# Editing an antibody against a CENP-V/GFA domain-containing protein

The target was a CENP-V/GFA domain-containing protein: MHVTGSCHCGAIRYEAEADPARVALCHCTDCQILSGSAWRASVRVDAADFRVTGEPRVYVKTAASGTRRGQAFCGECGSGLYAFTPADPRVYAIRLGSVDQRAELPPQSQIWCDSAIPWALDVSSLPASPGQ

The starting antibody Fv, with heavy (HC) and light (LC) chains each numbered sequentially: VH: QVQLQQSGAEVKKPGESLKISCEASGYTFTDHSIGWVRQMPGKGLEWMGIIYIIASNTRYSPPFQGQVTITADRSITTAYLEWSSLKASDTAMYYCARFGPKDSGGGFDPWGQGTLVTVSS VL: DIQMTQSPDSLAVSLGERATINCESSQTVVNIEDDDDALAWYQQKPGQPPKLLISWGSKRASGVPDRFSGSGSGTSFTLTISSLQAEDVAVYYCQQYLLTPYTFGQGTRLEIK

Predicted structure:
């Protein structure tokens, strides 16, 4: 499945080939903090199938395994775009919210549920507005 | 030191209820999850389910969904495994084990000493 | 559910020799966010609870002797005991902790030849 995406301001754009089976939600506290949301959805793509135009900034964090993980974002608008391993960039985790085809890519799994926020698991009972 | 202390062995009859406990100490209880594992006599390990303490939710392996209830009480740092109606096939050793958060060691460590449950008429 | 299959079901190895236990998952156990293998190895001696040996596919737990090592990635993993000691007689289990249910392999019984 061919996908395209960008940061909010458009300074950084990308295209990739995404497998709909490789979409997941992460509930870890790093993802909550880095995204400013209850969870973060991403699709995994191979580096050979990923092309970026523009110059994202990179914040490097250390995962529980000790792996150094780059968090690419737009320095102008702050949009989070993808994660990768700078020492060995074979795969990319693209932030689903920046993908133009995101409505066609529902998550297939969720990880790190030990830190999941209870209300984030079901929002269907909240009072709803069709628009503002 | 981090410890999980389980309640003592139980001998029960089919149809009786049972609630066994796993008391945690030596760490911040809400920072970790507690899982339950069954080991039938002479058999391997079976993951039963887990309670995510901070999120206050549970996940069960399909064979145990609706068959047991996993709960926790933060005020006494204790997790529980409960049957409303025991079967003879519930005869097994039951372990609790702590699951580390993403930015700690990974896997299940430590394990409780086990609670032997014997169900016979 | 992710199925975990160990091989062999049992093996006998002479003291001081290398023991190798394999674990295969029905699908990848790689954490999409951090690109880590969510795979653990446990040792269970008779009458004792399981003990964590290896996490993240290859990270040795605290206090575990250097002769234990984990390798592999994705769907195929190996536990190696480089020089078998008498106290290593046990049943060994792999487990994935990527997606619930956090399934175990069926176990591998290791004995002294």
């Amino acid at each position: 499945m061919h996908v395209t995406g960008s940061c909010h301001c458009g300074a950084i754009r990308y295209e990739a080939e995404a497998d709909p089976a490789r979409v997941a939600l992460c509930h870890c506290t790093d993802c909550q903090i880095l995204s400013g949301s209850a969870w973060r959805a991403s699709v995994r793509v191979d580096a050979a199938d990923f092309r970026v135009t523009g110059e994202p900034r990179v914040y490097v964090k250390t995962a529980a395994s000790g792996t150094r993980r780059g968090q690419a974002f737009c320095g102008e608008c702050g949009s989070g775009l993808y994660a990768f391993t700078p020492a060995d960039p074979r795969v990319y985790a693209i932030r689903l919210g920046s993908v133009d085809q995101r409505a066609e890519l529902p998550p297939q799994s969720q990880i790190w549920c030990d830190s999941a926020i209870p209300w984030a698991l079901d929002v269907s009972s909240l009072p709803a507005s069709p628009g503002q | 030191q981090v410890q999980l202390q389980q309640s003592g062995a139980e001998v029960k009859k089919p149809g009786e209820s049972l609630k066994i406990s796993c008391e945690a100490s030596g760490y911040t209880f809400t920072d970790h999850s507690i899982g339950w594992v069954r080991q039938m006599p002479g058999k391997g390990l079976e993951w039963m389910g887990i309670i995510y303490i901070i999120a206050s939710n549970t996940r069960y392996s399909p064979p145990f969904q609706g068959q047991v209830t996993i709960t926790a009480d933060r005020s006494i740092t204790t997790a529980y495994l409960e049957w409303s109606s025991l079967k003879a096939s519930d005869t097994a050793m039951y372990y609790c084990a702590r699951f580390g958060p993403k930015d700690s060691g990974g896997g299940f460590d430590p394990w409780g000493q086990g609670t032997l449950v014997t169900v016979s008429s | 559910d992710i199925q975990m299959t160990q091989s062999p079901d049992s093996l006998a190895v002479s003291l001081g020799e290398r023991a190798t236990i394999n674990c295969e998952s029905s699908q990848t156990v790689v954490n999409i966010e951090d690109d880590d293998d969510a795979l653990a190895w446990y040792q269970q001696k008779p009458g004792q609870p399981p003990k964590l040996l290896i996490s993240w596919g290859s990270k040795r737990a605290s206090g575990v002797p250097d002769r234990f090592s984990g390798s592999g990635s994705g769907t195929s993993f190996t536990l190696t005991i480089s020089s078998l000691q008498a106290e290593d007689v046990a049943v060994y289990y792999c487990q994935q902790y990527l997606l619930t249910p956090y399934t175990f392999g069926q176990g591998t019984r290791l004995e002294i030849k």

All structures here were predicted, and every binding outcome was computed from them rather than measured.

## HC I54R

HC I54, in CDR-H2, only brushed target D114. Replacing it with arginine was predicted to be neutral. The arginine found no lasting partner, and the starting design remained the template.

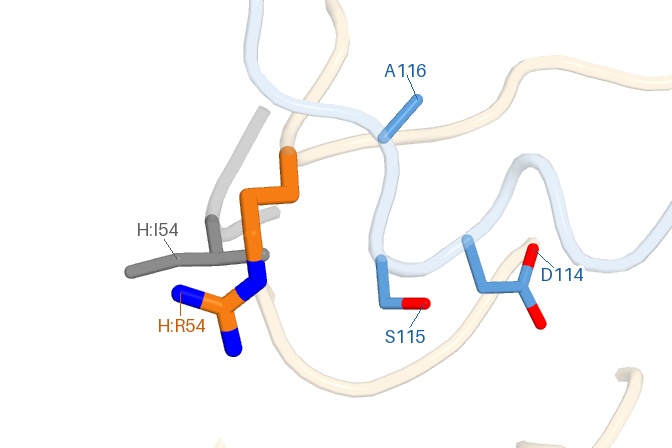
HC I54R near target D114, S115 and A116, with the old side chain gray, the new one orange and target residues blue. The close-ups each come from a single predicted structure, whose polar contacts are dashed; a bond that most other predictions lack is treated as absent in the text.

## HC I54R/F99M

This variant paired the same arginine with methionine at HC F99, a CDR-H3 residue that grazed target W112 and D114. Predicted binding was stronger, and the pair became the template. Both new residues made only faint contacts, but HC S33 gained a hydrogen bond to target D114, and LC I32 settled against target S42. Since arginine alone was neutral, the methionine probably made the difference, perhaps indirectly.

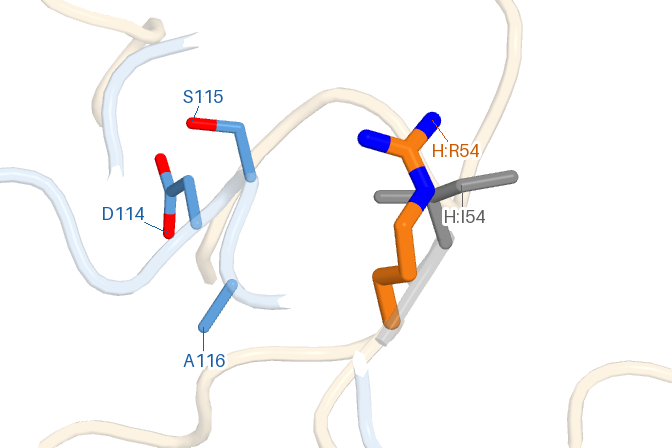
HC I54R beside target D114, S115 and A116.

## LC E33D

LC E33, in CDR-L1, formed salt bridges with target R40 and R95, lay against C26 and C31, and hydrogen-bonded with S42 and R69. Shortening it to aspartate was predicted to weaken binding greatly, so glutamate stayed. The complex could not be modelled reliably, leaving lost reach as only a possible explanation.

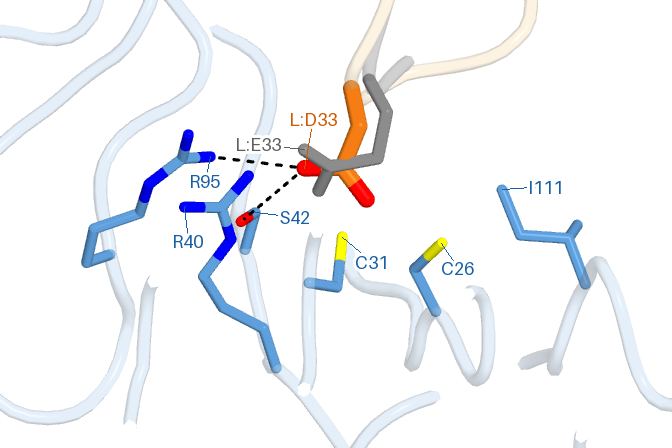
LC E33D among target C26, C31, R40, S42 and R95.

## HC N57L/R59Q

In CDR-H2, HC N57 skimmed target L121, and HC R59 skimmed target Q110. With leucine and glutamine in their places, the variant came out level in the prediction and was set aside. The leucine met target C113, while LC K59 lost its hydrogen bond to the target A64 backbone, so gain and loss may have cancelled.

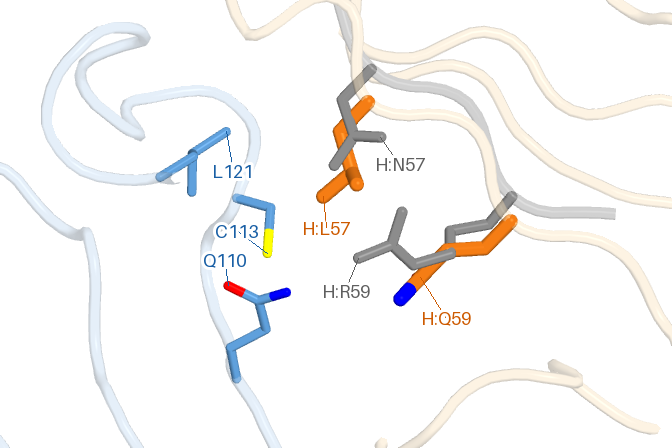
HC N57L/R59Q with target Q110, C113 and L121.

## HC G100S/G105L

Two CDR-H3 glycines received side chains. HC G100 had lightly touched target W112 and D114, while HC G105 had no regular partner. The variant fell far behind in the prediction and was dropped. No trustworthy pose emerged, though one of the new side chains may have disturbed the loop's shape.

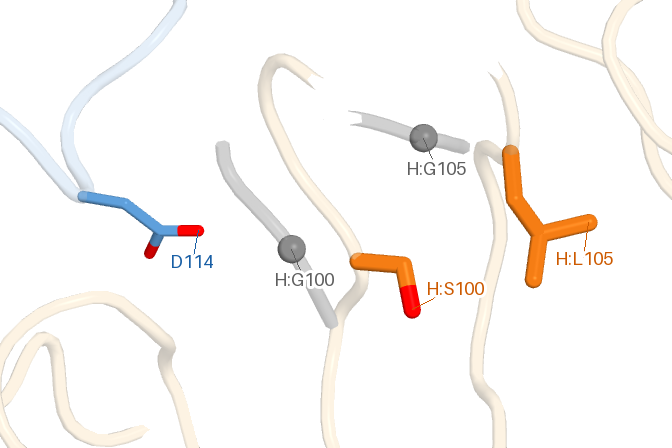
HC G100S/G105L with target D114.

## LC L98Y/L99Y

Tyrosines replaced two CDR-L3 leucines, which grazed target I111 and S109, respectively. The pair was predicted to impair binding, and the leucines stayed. The rings made fuller contact with those same residues, but HC S33 lost its hydrogen bond to target D114. Their bulk may have shifted the fit elsewhere.

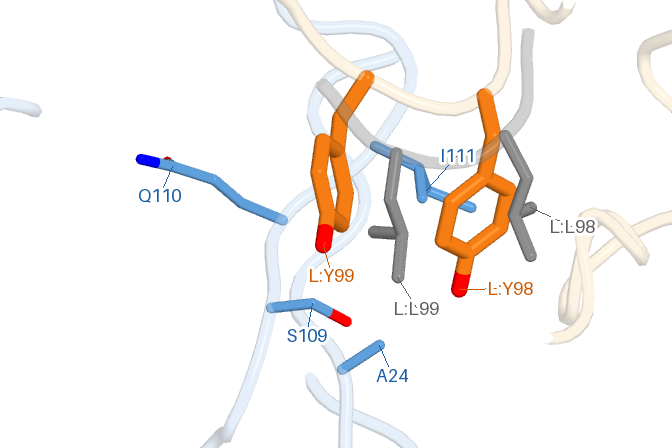
LC L98Y/L99Y near target A24, S109, Q110 and I111.

## LC N31D

LC N31, in CDR-L1, sat loosely against target R44, I111 and W112. Aspartate here was predicted to be beneficial and entered the template. It hydrogen-bonded to target W112 and rested against it, and HC M99 and LC Y97 closed in on that tryptophan too, although HC S33 lost its bond to target D114. A carboxylate is a good acceptor for the indole NH, which may have anchored the ring among these loops.

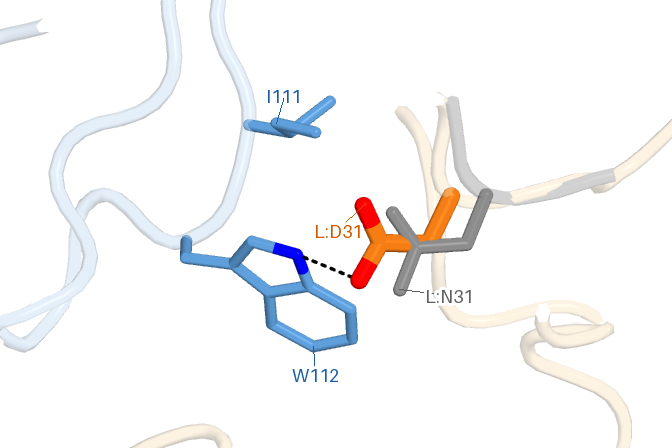
LC N31D beside target I111 and W112.

## HC Y52S/LC E33D

Serine replaced HC Y52, which leaned on target C113 and D114, while LC E33, the partner of target R40 and R95, was shortened again. Predicted binding was about the same, and the template stood. The serine hydrogen-bonded to the target D114 backbone, and the aspartate kept the salt bridges. The shorter acid could therefore reach, perhaps helped by the serine or by LC D31.

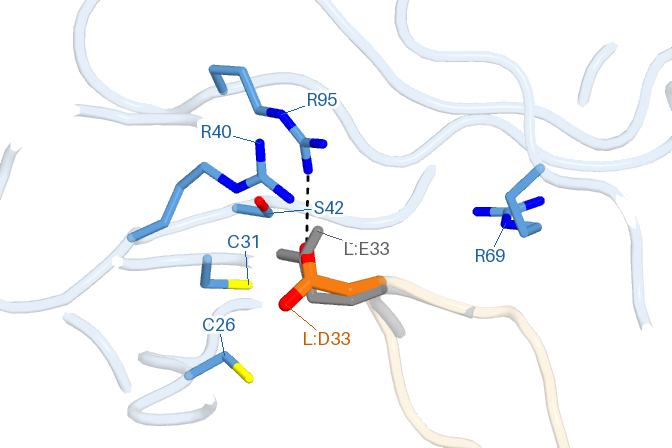
LC E33D with target C26, C31, R40, S42, R69 and R95.

## HC R54Y/LC A38F

Aromatic rings replaced HC R54, which brushed target D114 and P118, and LC A38, which brushed target W112. The variant came out behind in the prediction and was discarded. The tyrosine covered target S115, A116 and P118. The phenylalanine reached target W112, but HC M99 and LC D31 lost their packing there, which suggested crowding.

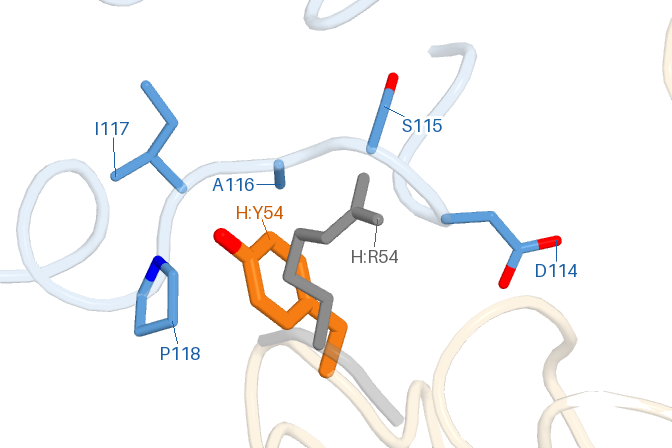
HC R54Y along target residues D114 to P118.

## HC M99S/LC D31N

Both edited residues lay against target W112, and LC D31 also hydrogen-bonded to it. Predicted binding was much weaker, so neither edit was kept. HC S99 bonded to target D114 instead, while LC N31 made only glancing contacts. A looser hold on the tryptophan was the likely cost.

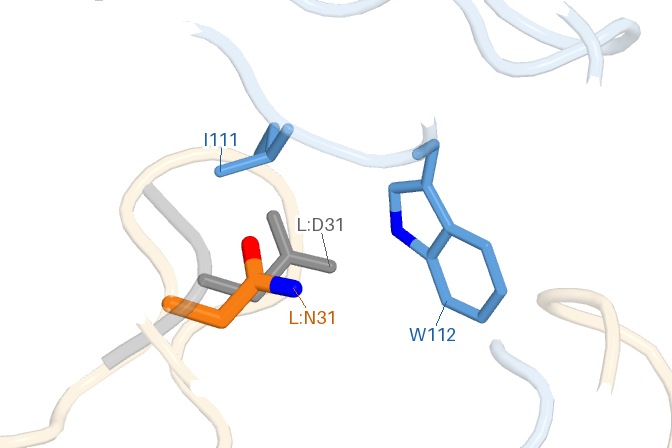
LC D31N next to target I111 and W112.

## HC I53L/LC A61E

Neither HC I53 in CDR-H2 nor LC A61 in CDR-L2 consistently touched the target. Changing them to leucine and glutamate was predicted to improve binding, and both joined the template. The new residues also lacked stable contacts, though HC A55 now met target A116. The contacts did not clearly explain the gain or show which edit mattered.

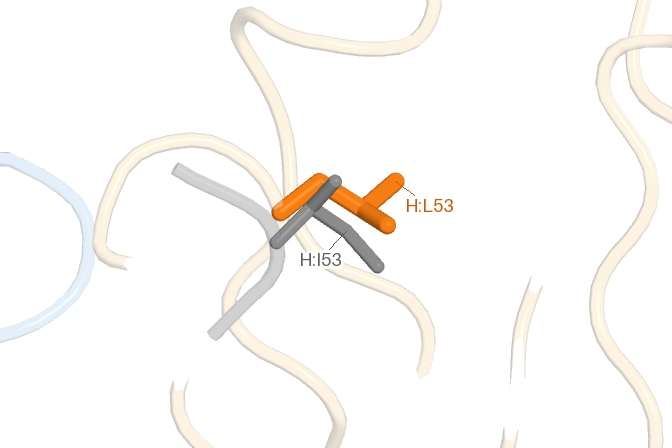
HC I53L, with no target residue near enough to draw.

## HC G100F/D103N

In CDR-H3, HC G100 grazed target D114, and HC D103 grazed target T29 and A64. With phenylalanine and asparagine, the variant came out ahead in the prediction and became the template. The phenylalanine still made little contact, but the asparagine hydrogen-bonded to target T29 and D30. HC R54 also gained a hydrogen bond to target S115, and HC A55 a backbone bond to target D114. Removing a negative charge near target D30 plausibly helped, although neither edit was tested alone.

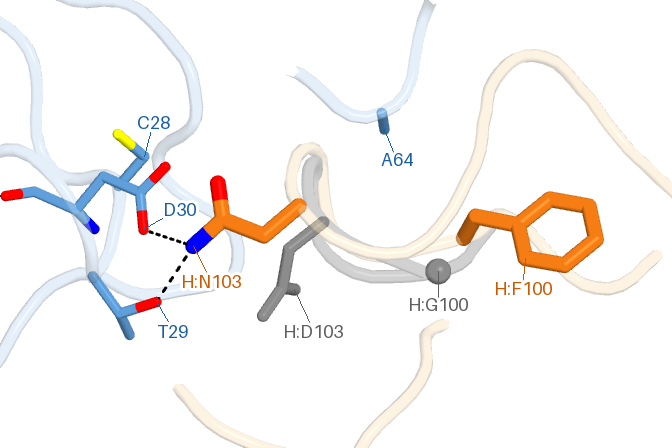
HC G100F/D103N near target C28, T29, D30 and A64.

## HC N57S/LC D34I

HC N57 only skimmed target L121, whereas LC D34, in CDR-L1, formed a salt bridge with target K61 and touched A63. The pair of edits was predicted to be strongly deleterious and was rejected. The serine had no lasting contact. The isoleucine kept target A63 but lost the salt bridge, a likely cost alongside reduced packing around target W112.

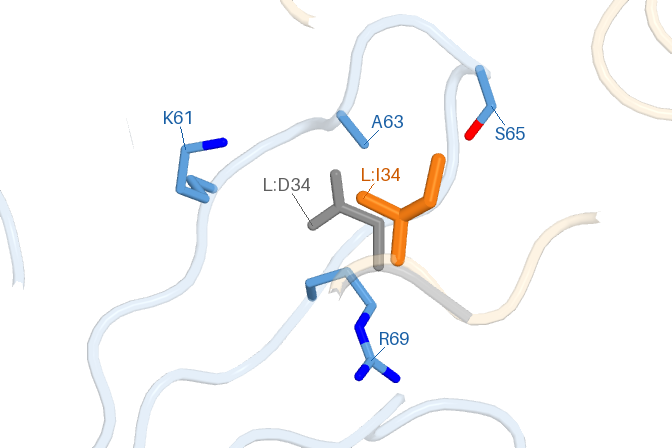
LC D34I among target K61, A63, S65 and R69.

## HC R54D/K102G

HC R54 hydrogen-bonded to target S115, and HC K102, in CDR-H3, stretched along target C28 and W112. Aspartate and glycine were predicted to weaken binding sharply, leaving the template unchanged. The bond to target S115 disappeared, and the glycine made a backbone hydrogen bond to target D114. HC N103 took over the lysine's contacts but let go of target T29, suggesting a rearranged loop. An acid beside target D114 may also have been repelled.

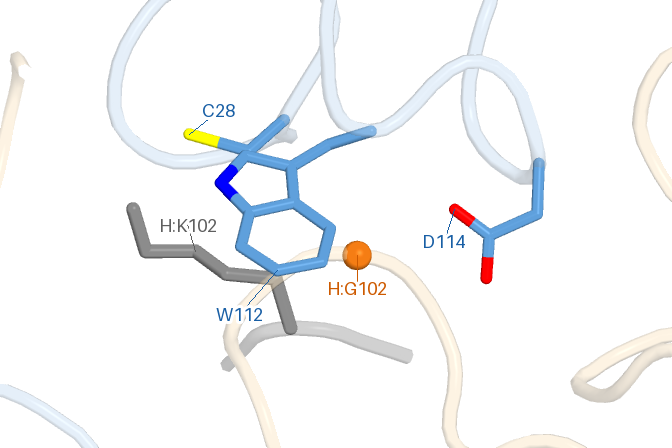
HC K102G with target C28, W112 and D114.

## HC K102M/LC D34E

Methionine replaced the HC lysine lying on target C28 and W112, and glutamate lengthened the LC acid paired with target K61. Predicted binding was far weaker, and the variant was dropped. The methionine found no stable contact. The glutamate traded its salt bridge for hydrogen bonds to target A64 and S65 and contact with W112. Even these conservative edits apparently disrupted more than their new contacts repaid.

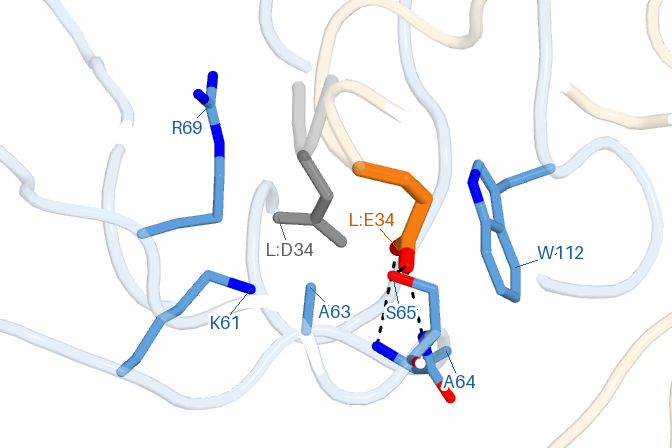
LC D34E near target K61, A63, A64, S65 and W112.

## HC N103D/LC D31N

Two positions reverted to their starting residues: HC N103, bonded to target T29 and D30, and LC D31, bonded to target W112. This was predicted to impair binding severely, and the template was retained. Those hydrogen bonds all vanished, leaving marginal contacts. Net charge was unchanged, so the placement of the acid seemed to be what mattered.

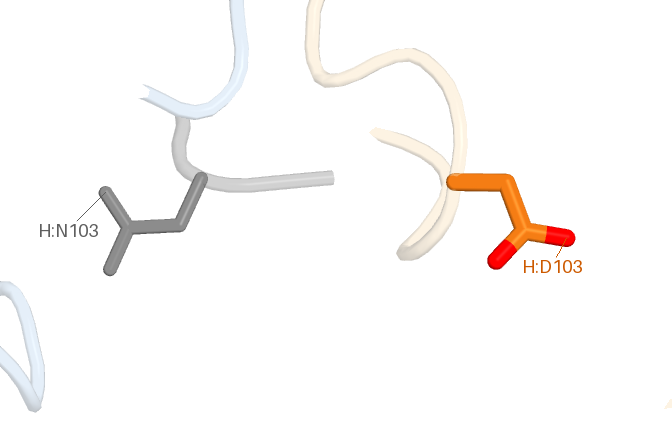
HC N103D, with the old binder laid onto the new pose and no target residue close enough to draw.

## The final design

The best design carried HC I53L/I54R/F99M/G100F/D103N and LC N31D/A61E: VH: QVQLQQSGAEVKKPGESLKISCEASGYTFTDHSIGWVRQMPGKGLEWMGIIYLRASNTRYSPPFQGQVTITADRSITTAYLEWSSLKASDTAMYYCARMFPKNSGGGFDPWGQGTLVTVSS VL: DIQMTQSPDSLAVSLGERATINCESSQTVVDIEDDDDALAWYQQKPGQPPKLLISWGSKRESGVPDRFSGSGSGTSFTLTISSLQAEDVAVYYCQQYLLTPYTFGQGTRLEIK

Its predicted binding was far stronger than the starting design's, and its interface was modelled with confidence.

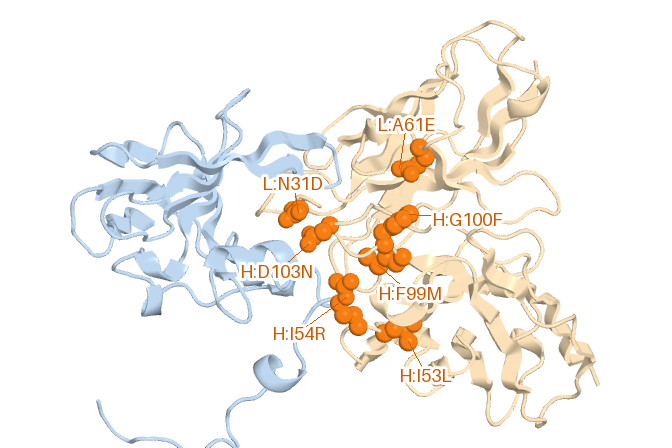
The final complex, with the target pale blue, the binder pale orange and side chains that differ from the start as orange spheres.

## What this target wants from a binder

The predictions favored an acidic CDR-L1, with LC E33 facing target R40 and R95, LC D34 facing target K61, and LC D35 facing target R44. Beside them, hydrophobic LC I32 lay along target S42 to R44.

They also favored enclosing target W112, with a hydrogen bond from LC D31, the only edit predicted to help on its own. Packing came from small LC A38, aromatic LC W56 and Y97, aliphatic LC L98 and the long chain of HC K102. Elsewhere, the preferred design placed neutral, polar HC N103 by target T29 and D30, and HC Y52, R54 and A55 along target C113 to A116. Methionine was favored over phenylalanine at HC position 99.

The edits to avoid, judging mostly from pairs, were replacing LC D31, LC D34 or HC K102, placing acids near target D30 or D114, and adding rings at LC positions 38, 98 and 99. Shortening LC E33 was risky, tolerated in one setting but heavily penalized in another. Extra contacts tended not to improve predicted binding when they displaced existing hydrogen bonds or salt bridges.